# Shaping a nanobody against a bacterial ParB-like nuclease

The surface our nanobody covers on this bacterial ParB-like nuclease is made of strands, helices and loops, and it mixes hydrophobic side chains with polar and charged ones. Every structure and outcome we discuss is a computed prediction, untested at the bench.

Here is the target: MPAQQHMERANLADLRPTQMTVGAAEVAAKRTQWAQLKPDAREKLLQSHWFPAVRGPRGRFYIVDHHHLGQALIEEAQNDVWVMQLADYSHIDSLGGNAGDNDMFWRVMEFHHWAHPYDEKGRRCSFSAIPKQLGQLNDDPYRSLAGEVRKAGGYSKDAAPYTEFLWADFFRPQFDKKQLSTADGGGLSAAAISKAVVLARSPAAEFLPGWSGTGMQTVANPHRKK

And here is the starting nanobody: QVQLVESGGGMVQPGGSLRLSCAASGFTSGTYLLSWVRRAPGKGPEWVSYINSNIGYTDYADSVKGRFTISRDNAKNTLYLQMNSLKPEDTALYYCARFDLSGQSDSEIIWGQGTQVTVSS

Predicted structure:
């Protein structure tokens, strides 16, 4: 494939994140799914999960999605993925690197909803705090909770940017961190998920994207995973 | 529940033209990629073209550059591929694909069923 194609195979170690956190439970689930696949099925998964990325300063790719998958694949020692280039901003230099929030590259990325500079406590940080490697993302257990609540029918998937992060922030003041984990640390508490689903359907959450209310769920049929 | 339905395929002689359509149903706001992918007999998938919904950025595989044009009609929620100067090697099943860039992890490609293009005399 010619080098000027904007679809290319890229090394995961060279991809830059555009967010600071992941949910460790979701990363673990993706690792398990990947480990169960044979080589042909692994390649098929890679071909169906292209990493959308922006080419930024010094020609680096900054991924705007698949942070959980990317971290899972790094942990499974996969070397590369398919990248889809969304735009080329490599000609934009940081404004002295010293201004944080005045970095033109990151300002343009944020304008397009391609950056989420929030830490594992939900606090806005400078763009310089975004890790430089996918393997360096911190765990936010409330992000894991938001994902599990959606899978359980607590709210619907929504096209609004960063919907699951907004749900994570909604849950953060409402659950003590120790309520989220099982005693052995192997995953999220079923009790916490059930309580969070009830809360997600309540009027207290009606301002959030994907809110389904207390009526009939918009999620279609029950999903059979086995 | 975005669904994609391709149409416009058929048989055409070398040098001919076809226009493929991909009608999307369901909610389509936000940032997304729309692409055309083809699978020729006995070959793996080959990316053909894409358009970024947000900034209108387009690109093409070298094998089709100058002959194919990707476009969309926002009012009709439809993606197009105008294919000119068709060659026998363009014979393939053509798929429309959509990649929702919602900022969450785990975005998956949504595929249509495909429409067959056959270029032969």
């Amino acid at each position: 494939m010619p080098a000027q194609q904007h679809m290319e195979r890229a090394n995961l170690a060279d991809l830059r994140p555009t967010q600071m956190t992941v949910g460790a439970a979701e990363v673990a689930a993706k690792r398990t799914q990947w480990a169960q696949l044979k080589p042909d099925a692994r390649e098929k998964l890679l071909q169906s999960h292209w990493f959308p990325a922006v080419r930024g300063p010094r020609g680096r790719f900054y991924i705007v999605d698949h942070h959980h998958l990317g971290q899972a694949l790094i942990e499974e020692a996969q070397n590369d993925v398919w990248v889809m280039q969304l735009a080329d901003y490599s000609h934009i230099d940081s404004l002295g690197g010293n201004a944080g929030d005045n970095d033109m590259f990151w300002r343009v990325m944020e304008f397009h909803h391609w950056a989420h500079p929030y830490d594992e406590k939900g606090r806005r940080c400078s763009f310089s705090a975004i890790p430089k490697q996918l393997g360096q993302l911190n765990d936010d257990p409330y992000r894991s909770l938001a994902g599990e609540v959606r899978k359980a029918g607590g709210y619907s998937k929504d096209a609004a940017p960063y919907t699951e992060f907004l749900w994570a922030d909604f849950f953060r003041p409402q659950f003590d961190k120790k309520q989220l984990s099982t005693a052995d640390g192997g995953g999220l508490s079923a009790a916490a998920i059930s309580k969070a689903v009830v809360l997600a359907r309540s009027p207290a959450a009606e301002f959030l994207p994907g809110w389904s209310g207390t009526g009939m769920q918009t999620v279609a049929n029950p999903h059979r995973k086995k | 529940q975005v669904q994609l339905v391709e149409s416009g395929g058929g048989m055409v002689q070398p040098g001919g033209s076809l226009r493929l359509s991909c009608a999307a149903s369901g909610f389509t706001s936000g940032t997304y990629l729309l692409s055309w992918v083809r699978r020729a007999p006995g070959k793996g998938p080959e990316w053909v073209s894409y358009i970024n919904s947000n900034i209108g950025y387009t690109d093409y595989a070298d094998s089709v550059k100058g002959r194919f044009t990707i476009s969309r009609d926002n009012a009709k929620n439809t993606l197009y591929l105008q294919m000119n100067s068709l060659k026998p090697e363009d014979t393939a099943l053509y798929y429309c694909a959509r990649f929702d860039l919602s900022g969450q992890s785990d975005s998956e490609i949504i595929w249509g069923q495909g429409t067959q293009v056959t270029v032969s005399s």

Numbering is sequential along each chain and follows no antibody scheme. We compare each round with the baseline, the best design so far.

## Round 1: Y57R

We begin with Y57R in CDR2, which ranks worse. The tyrosine rests against target L86, whereas the arginine variant cannot be placed reliably. A flexible, charged side chain is plausibly a poorer partner for that leucine, and we keep the tyrosine.

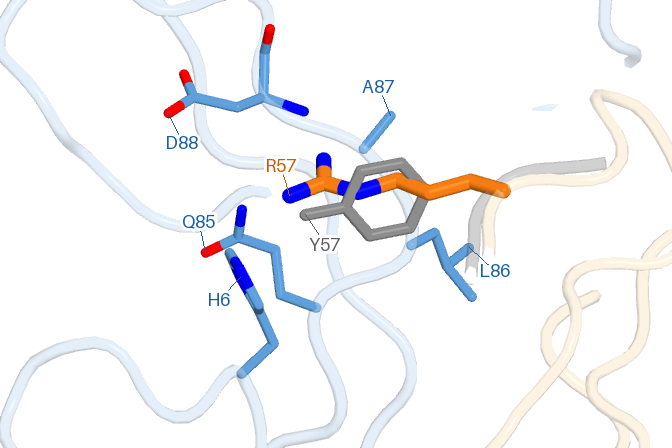
Y57R laid onto the baseline pose, with the old side chain gray, the new one orange, and target residues including Q85, L86 and A87 blue. Dashes in these pictures mark polar contacts in a single prediction; the text follows the consensus of the predictions, so the two can differ.

## Round 2: L101D

L101D in CDR3 brings a large predicted loss. The leucine nestles against target P52 and L86, and with aspartate no dependable pose emerges. The likely cost is that of stripping water from a charge beside nonpolar neighbours. The baseline stands.

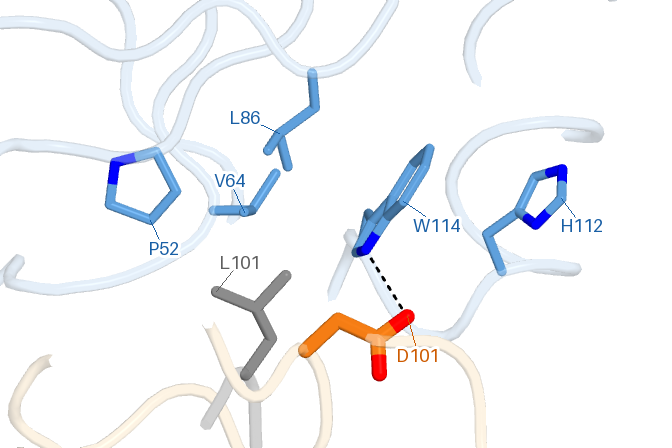
L101D among target P52, V64, L86 and W114.

## Round 3: T31N

T31N in CDR1 is predicted to be neutral. Threonine only grazes target H112 and W114, while asparagine hydrogen-bonds to the H112 backbone. Elsewhere, binder D62 loses its hydrogen bond to target Q4, which may offset the new contact. We stay with the starting design.

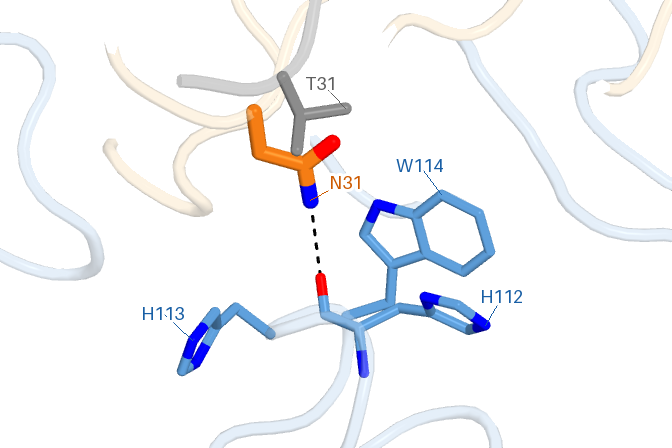
T31N beside target H112, H113 and W114.

## Round 4: S105G

With S105G in CDR3, the ranking hardly moves. Serine lightly brushes target D65 and R143; glycine, which allows more backbone conformations, makes backbone hydrogen bonds to target D65 and H66. In what may be an even trade, binder D62 loses its bond to target Q4, and binder S102 its packing against target A159. We leave this substitution behind.

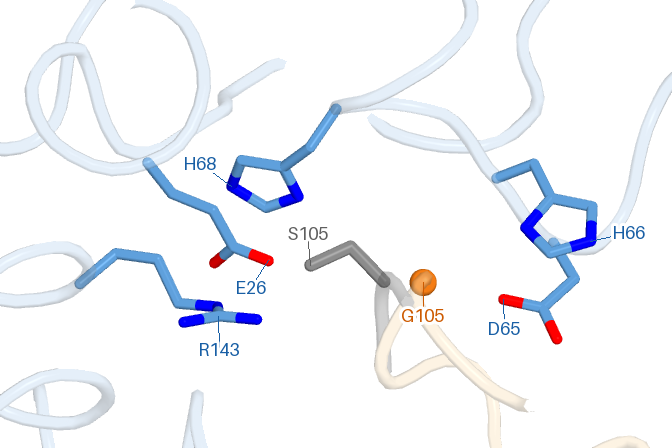
S105G near target D65, H66 and R143.

## Round 5: N52S

The modelled interface deteriorates with N52S in CDR2, so asparagine stays. It makes only glancing contact with target L86 and W114, and the serine variant's placement is uncertain. These contacts do not explain the loss.

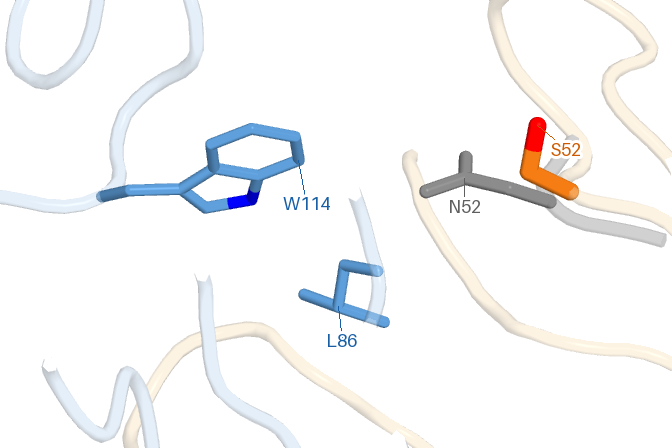
N52S laid onto the baseline pose, beside target L86 and W114.

## Round 6: F99Q/S102T

Next comes F99Q/S102T in CDR3, and the modelled interface improves. Phenylalanine at 99 packs against target W50, P52 and H66, which glutamine only skims. Threonine at 102 keeps serine's contact with target A159 and adds a backbone-to-backbone hydrogen bond with target Y162.

Further away, binder V37 settles against target W50 and binder S105 hydrogen-bonds to target E164, although binder D62 lets go of target Q4. Branched threonine may steady the loop, but we cannot credit either substitution alone. Both enter the new baseline.

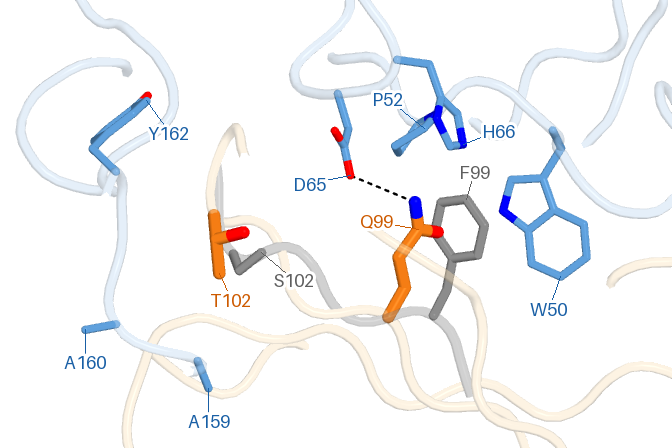
F99Q/S102T with target W50, P52, H66, A159 and Y162.

## Round 7: S35N

S35N in CDR1 is predicted to be deleterious. Serine scarcely reaches target M84, whereas asparagine presses against it. Closer contact need not help: a larger polar group may fit poorly beside methionine. We retain serine.

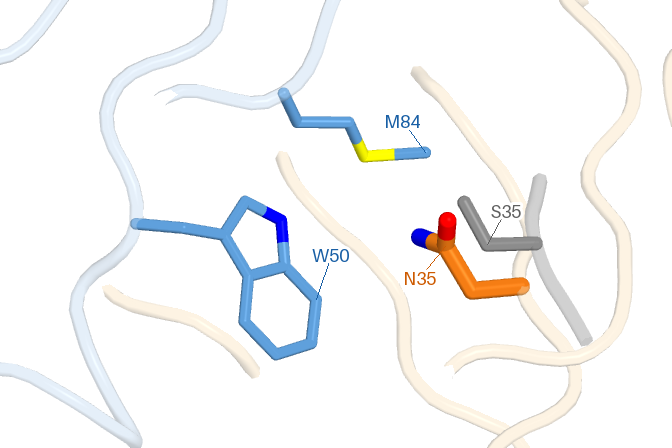
S35N next to target W50 and M84.

## Round 8: S107I

S107I in CDR3 ranks below the baseline and is dropped. Serine hydrogen-bonds to target D65, while isoleucine, lacking a hydroxyl, merely brushes target H66 and K157. The bond from binder S105 to target E164 also disappears, suggesting that the loop's polar contacts depend on one another.

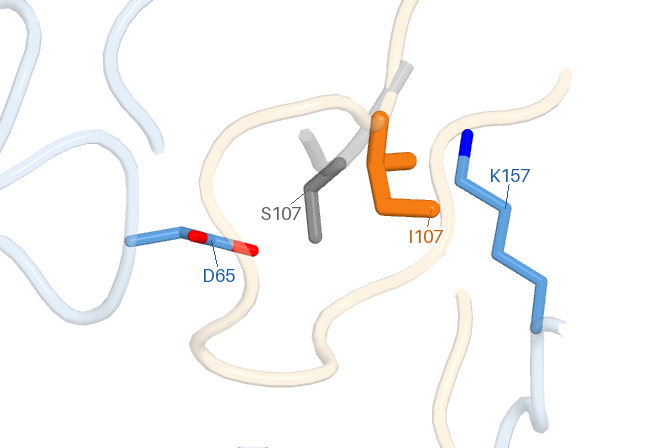
S107I with target D65 and K157.

## Round 9: D106M

For D106M in CDR3, we see a predicted loss. Aspartate sits near the like charge of target E26, but it also forms a salt bridge with target R150 and a backbone hydrogen bond to target K157. Methionine instead lies against target H66, and the pose shifts.

New contacts appear in CDR1 and CDR2, while binder Q104 and S105 lose their hydrogen bonds to target D158 and E164, respectively. The charge seems to help hold CDR3 in position, and we keep it.

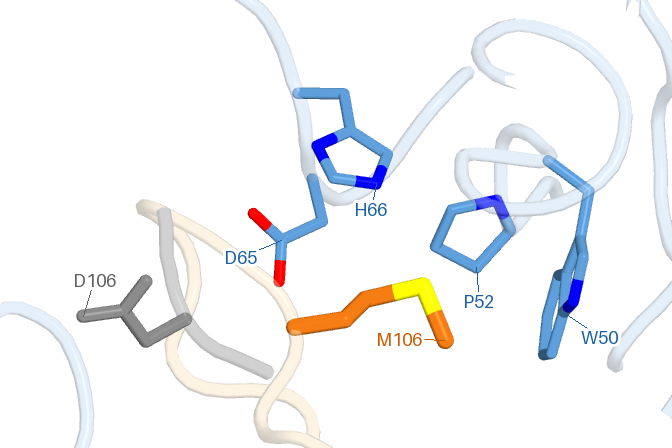
D106M near target W50, P52, D65 and H66, with the old binder laid onto the new pose.

## Round 10: L101Y/T102W

The CDR3 pair L101Y/T102W ranks far worse. In the baseline, leucine contacts target P52 and L86, and threonine engages target A159 and Y162. With both enlarged, we get no trustworthy pose. Crowding is possible, but this round cannot tell us which substitution is responsible. The baseline is unchanged.

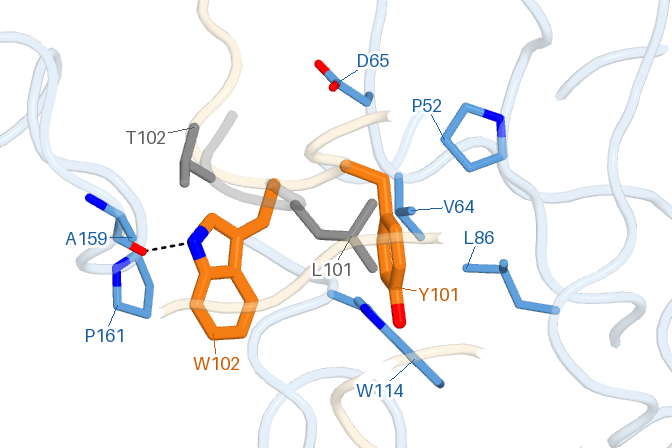
L101Y/T102W among target P52, L86, A159 and P161.

## Round 11: G103F/D106W

G103F/D106W, again in CDR3, is predicted to be strongly deleterious. Glycine lies just within reach of target Q19, D65, R143, Y162 and F165, and aspartate supplies the salt bridge to target R150. The variant's position is unresolved. Added bulk, lost charge or both could be responsible, and we keep neither substitution.

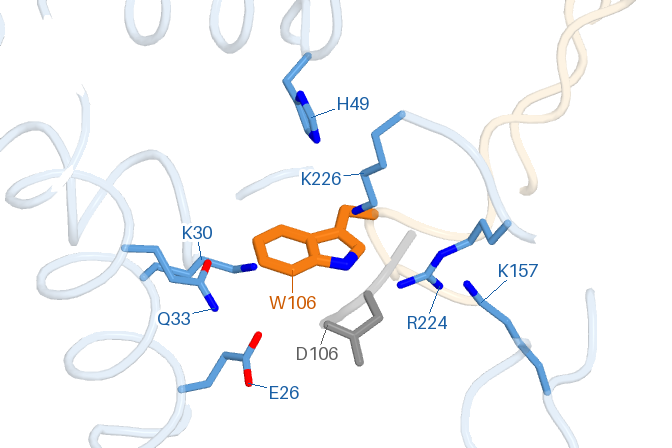
D106W laid onto the baseline pose, near target E26, K30 and K157.

## Round 12: I55Y

I55Y in CDR2 lowers the ranking. Isoleucine leans on target H112, and tyrosine extends that packing to target F111. The contacts alone offer no reason for the loss. Isoleucine remains.

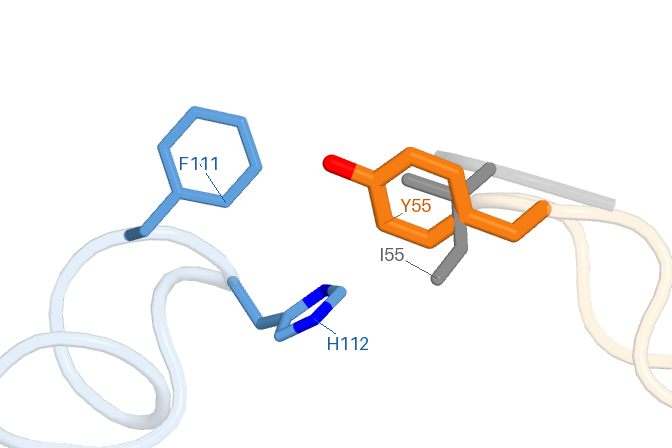
I55Y beside target F111 and H112.

## Round 13: L33D/Y57R

With L33D/Y57R, the modelled interface deteriorates sharply, and we set the pair aside. The CDR1 leucine covers target M84 and L86, while the CDR2 tyrosine now rests on target A87. The charged variant has no reliable placement. Y57R was unfavorable alone on the starting design, and aspartate beside hydrophobic residues probably adds a penalty, though its share is not isolated.

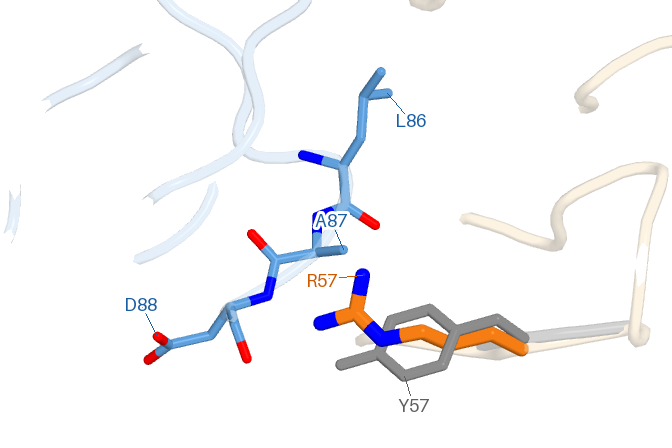
Y57R laid onto the baseline pose, with target L86, A87 and D88.

## Round 14: T31N

We return to T31N, which this time gives a predicted gain. Where threonine hardly meets target H112 and W114, asparagine hydrogen-bonds to W114 and to the backbones of target H112 and H113. Its amide can both donate and accept hydrogen bonds, which suits this loop.

Meanwhile, binder S105 gains contacts with target K30, H68 and R150, and binder V37 and W111 lose their packing against target W50. Only F99Q/S102T separates this setting from round 3, so the benefit appears to depend on CDR3. T31N joins the baseline.

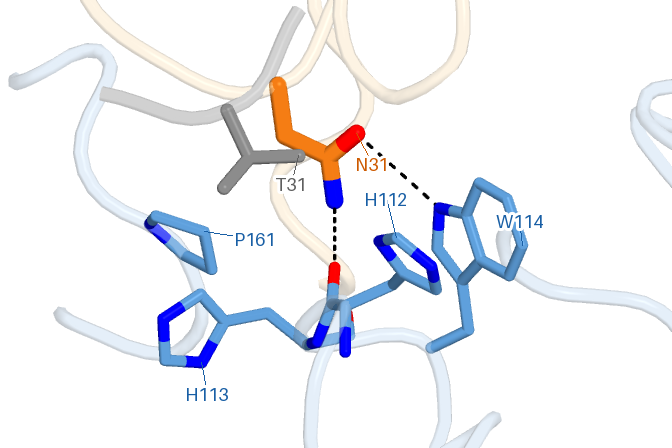
T31N with target H112, H113, W114 and P161.

## Round 15: L101Y

L101Y on its own ranks better and is carried forward. Tyrosine preserves leucine's packing against target P52 and L86 and extends it to target V64 and D65. Binder D59 and Q99 gain hydrogen bonds to the backbones of target H6 and W50, respectively, while binder N54 and G103 lose theirs to target H112 and Q19. Binder T102 trades target A159 for P161.

The ring probably fills a largely nonpolar site that aspartate suits poorly. This casts suspicion on T102W, or the combined bulk, in round 10, although the baseline has also changed since then.

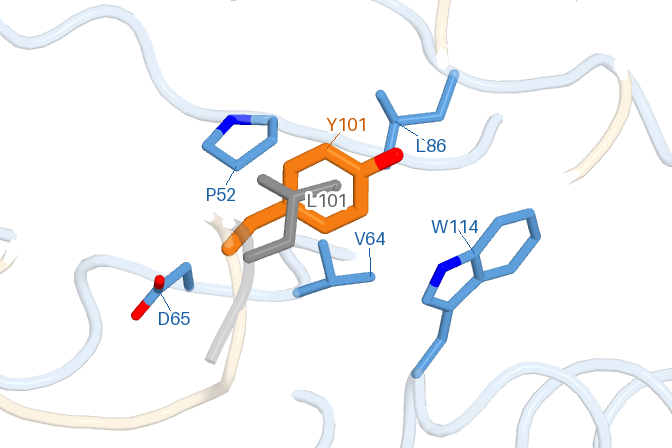
L101Y among target P52, V64, D65 and L86.

## Round 16: I55T/T102S

I55T/T102S produces a large predicted loss. At 55, isoleucine's light contacts give way to threonine packing against target H112 and W114. At 102, serine keeps the backbone hydrogen bonds to target D65 and Y162 but, lacking threonine's methyl group, no longer packs against target P161.

The pose shifts, and despite some new packing, binder N52 and D59 lose their bonds to the backbones of target L86 and H6. That rearrangement may explain the loss, but we cannot assign it to either substitution. The baseline holds.

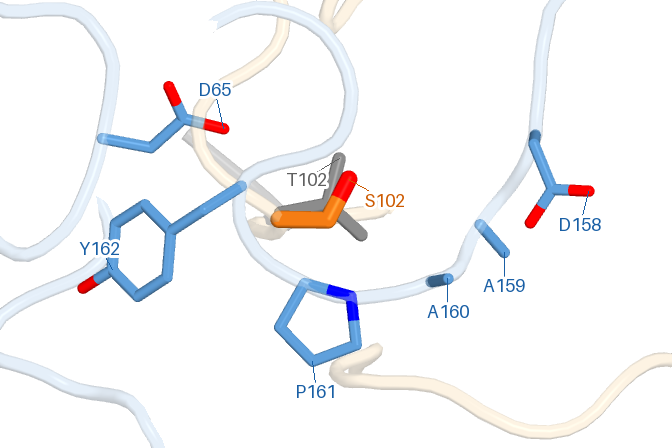
T102S near target D65, A159, P161 and Y162.

## T31N/F99Q/L101Y/S102T

Our best design carries these substitutions and ranks far better than the start, with a confidently predicted interface.

Its sequence is: QVQLVESGGGMVQPGGSLRLSCAASGFTSGNYLLSWVRRAPGKGPEWVSYINSNIGYTDYADSVKGRFTISRDNAKNTLYLQMNSLKPEDTALYYCARQDYTGQSDSEIIWGQGTQVTVSS

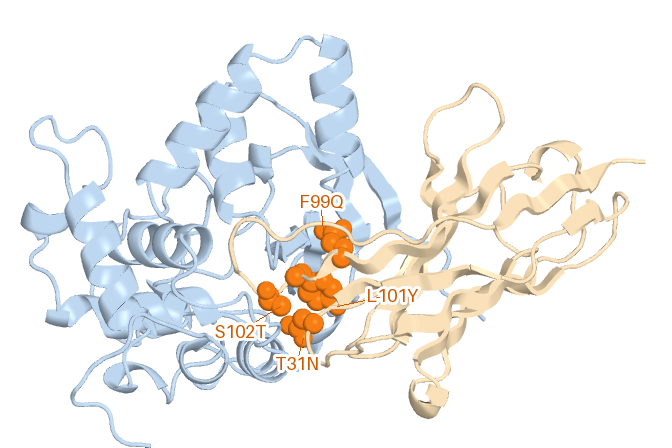
The whole final complex, with the target pale blue, the binder pale orange and the side chains of T31N/F99Q/L101Y/S102T as orange spheres.

So what does this target want from a binder? The predictions favor hydrophobic or aromatic cover for the patch around target P52, M84 and L86, supplied by binder L33, W47, Y50, Y57 and Y101. Around it, they favor polar side chains that reach the target's backbone: binder N31, N52, D59 and Q99, the last tested only together with T102.

Along CDR3, the preferred arrangement has compact T102 against target P161 and Y162, followed by glycine and polar residues. Binder Q104 and S105 engage the region around target E164, an acidic residue at 106 pairs with target R150 and K151, and serine is preferred to isoleucine at 107.

The predictions disfavor charges against the hydrophobic patch, bulky nonpolar replacements across binder positions 102 to 107, and shortening binder N52 to serine. They also disfavor asparagine at binder position 35 and tyrosine at 55, even though both add contact.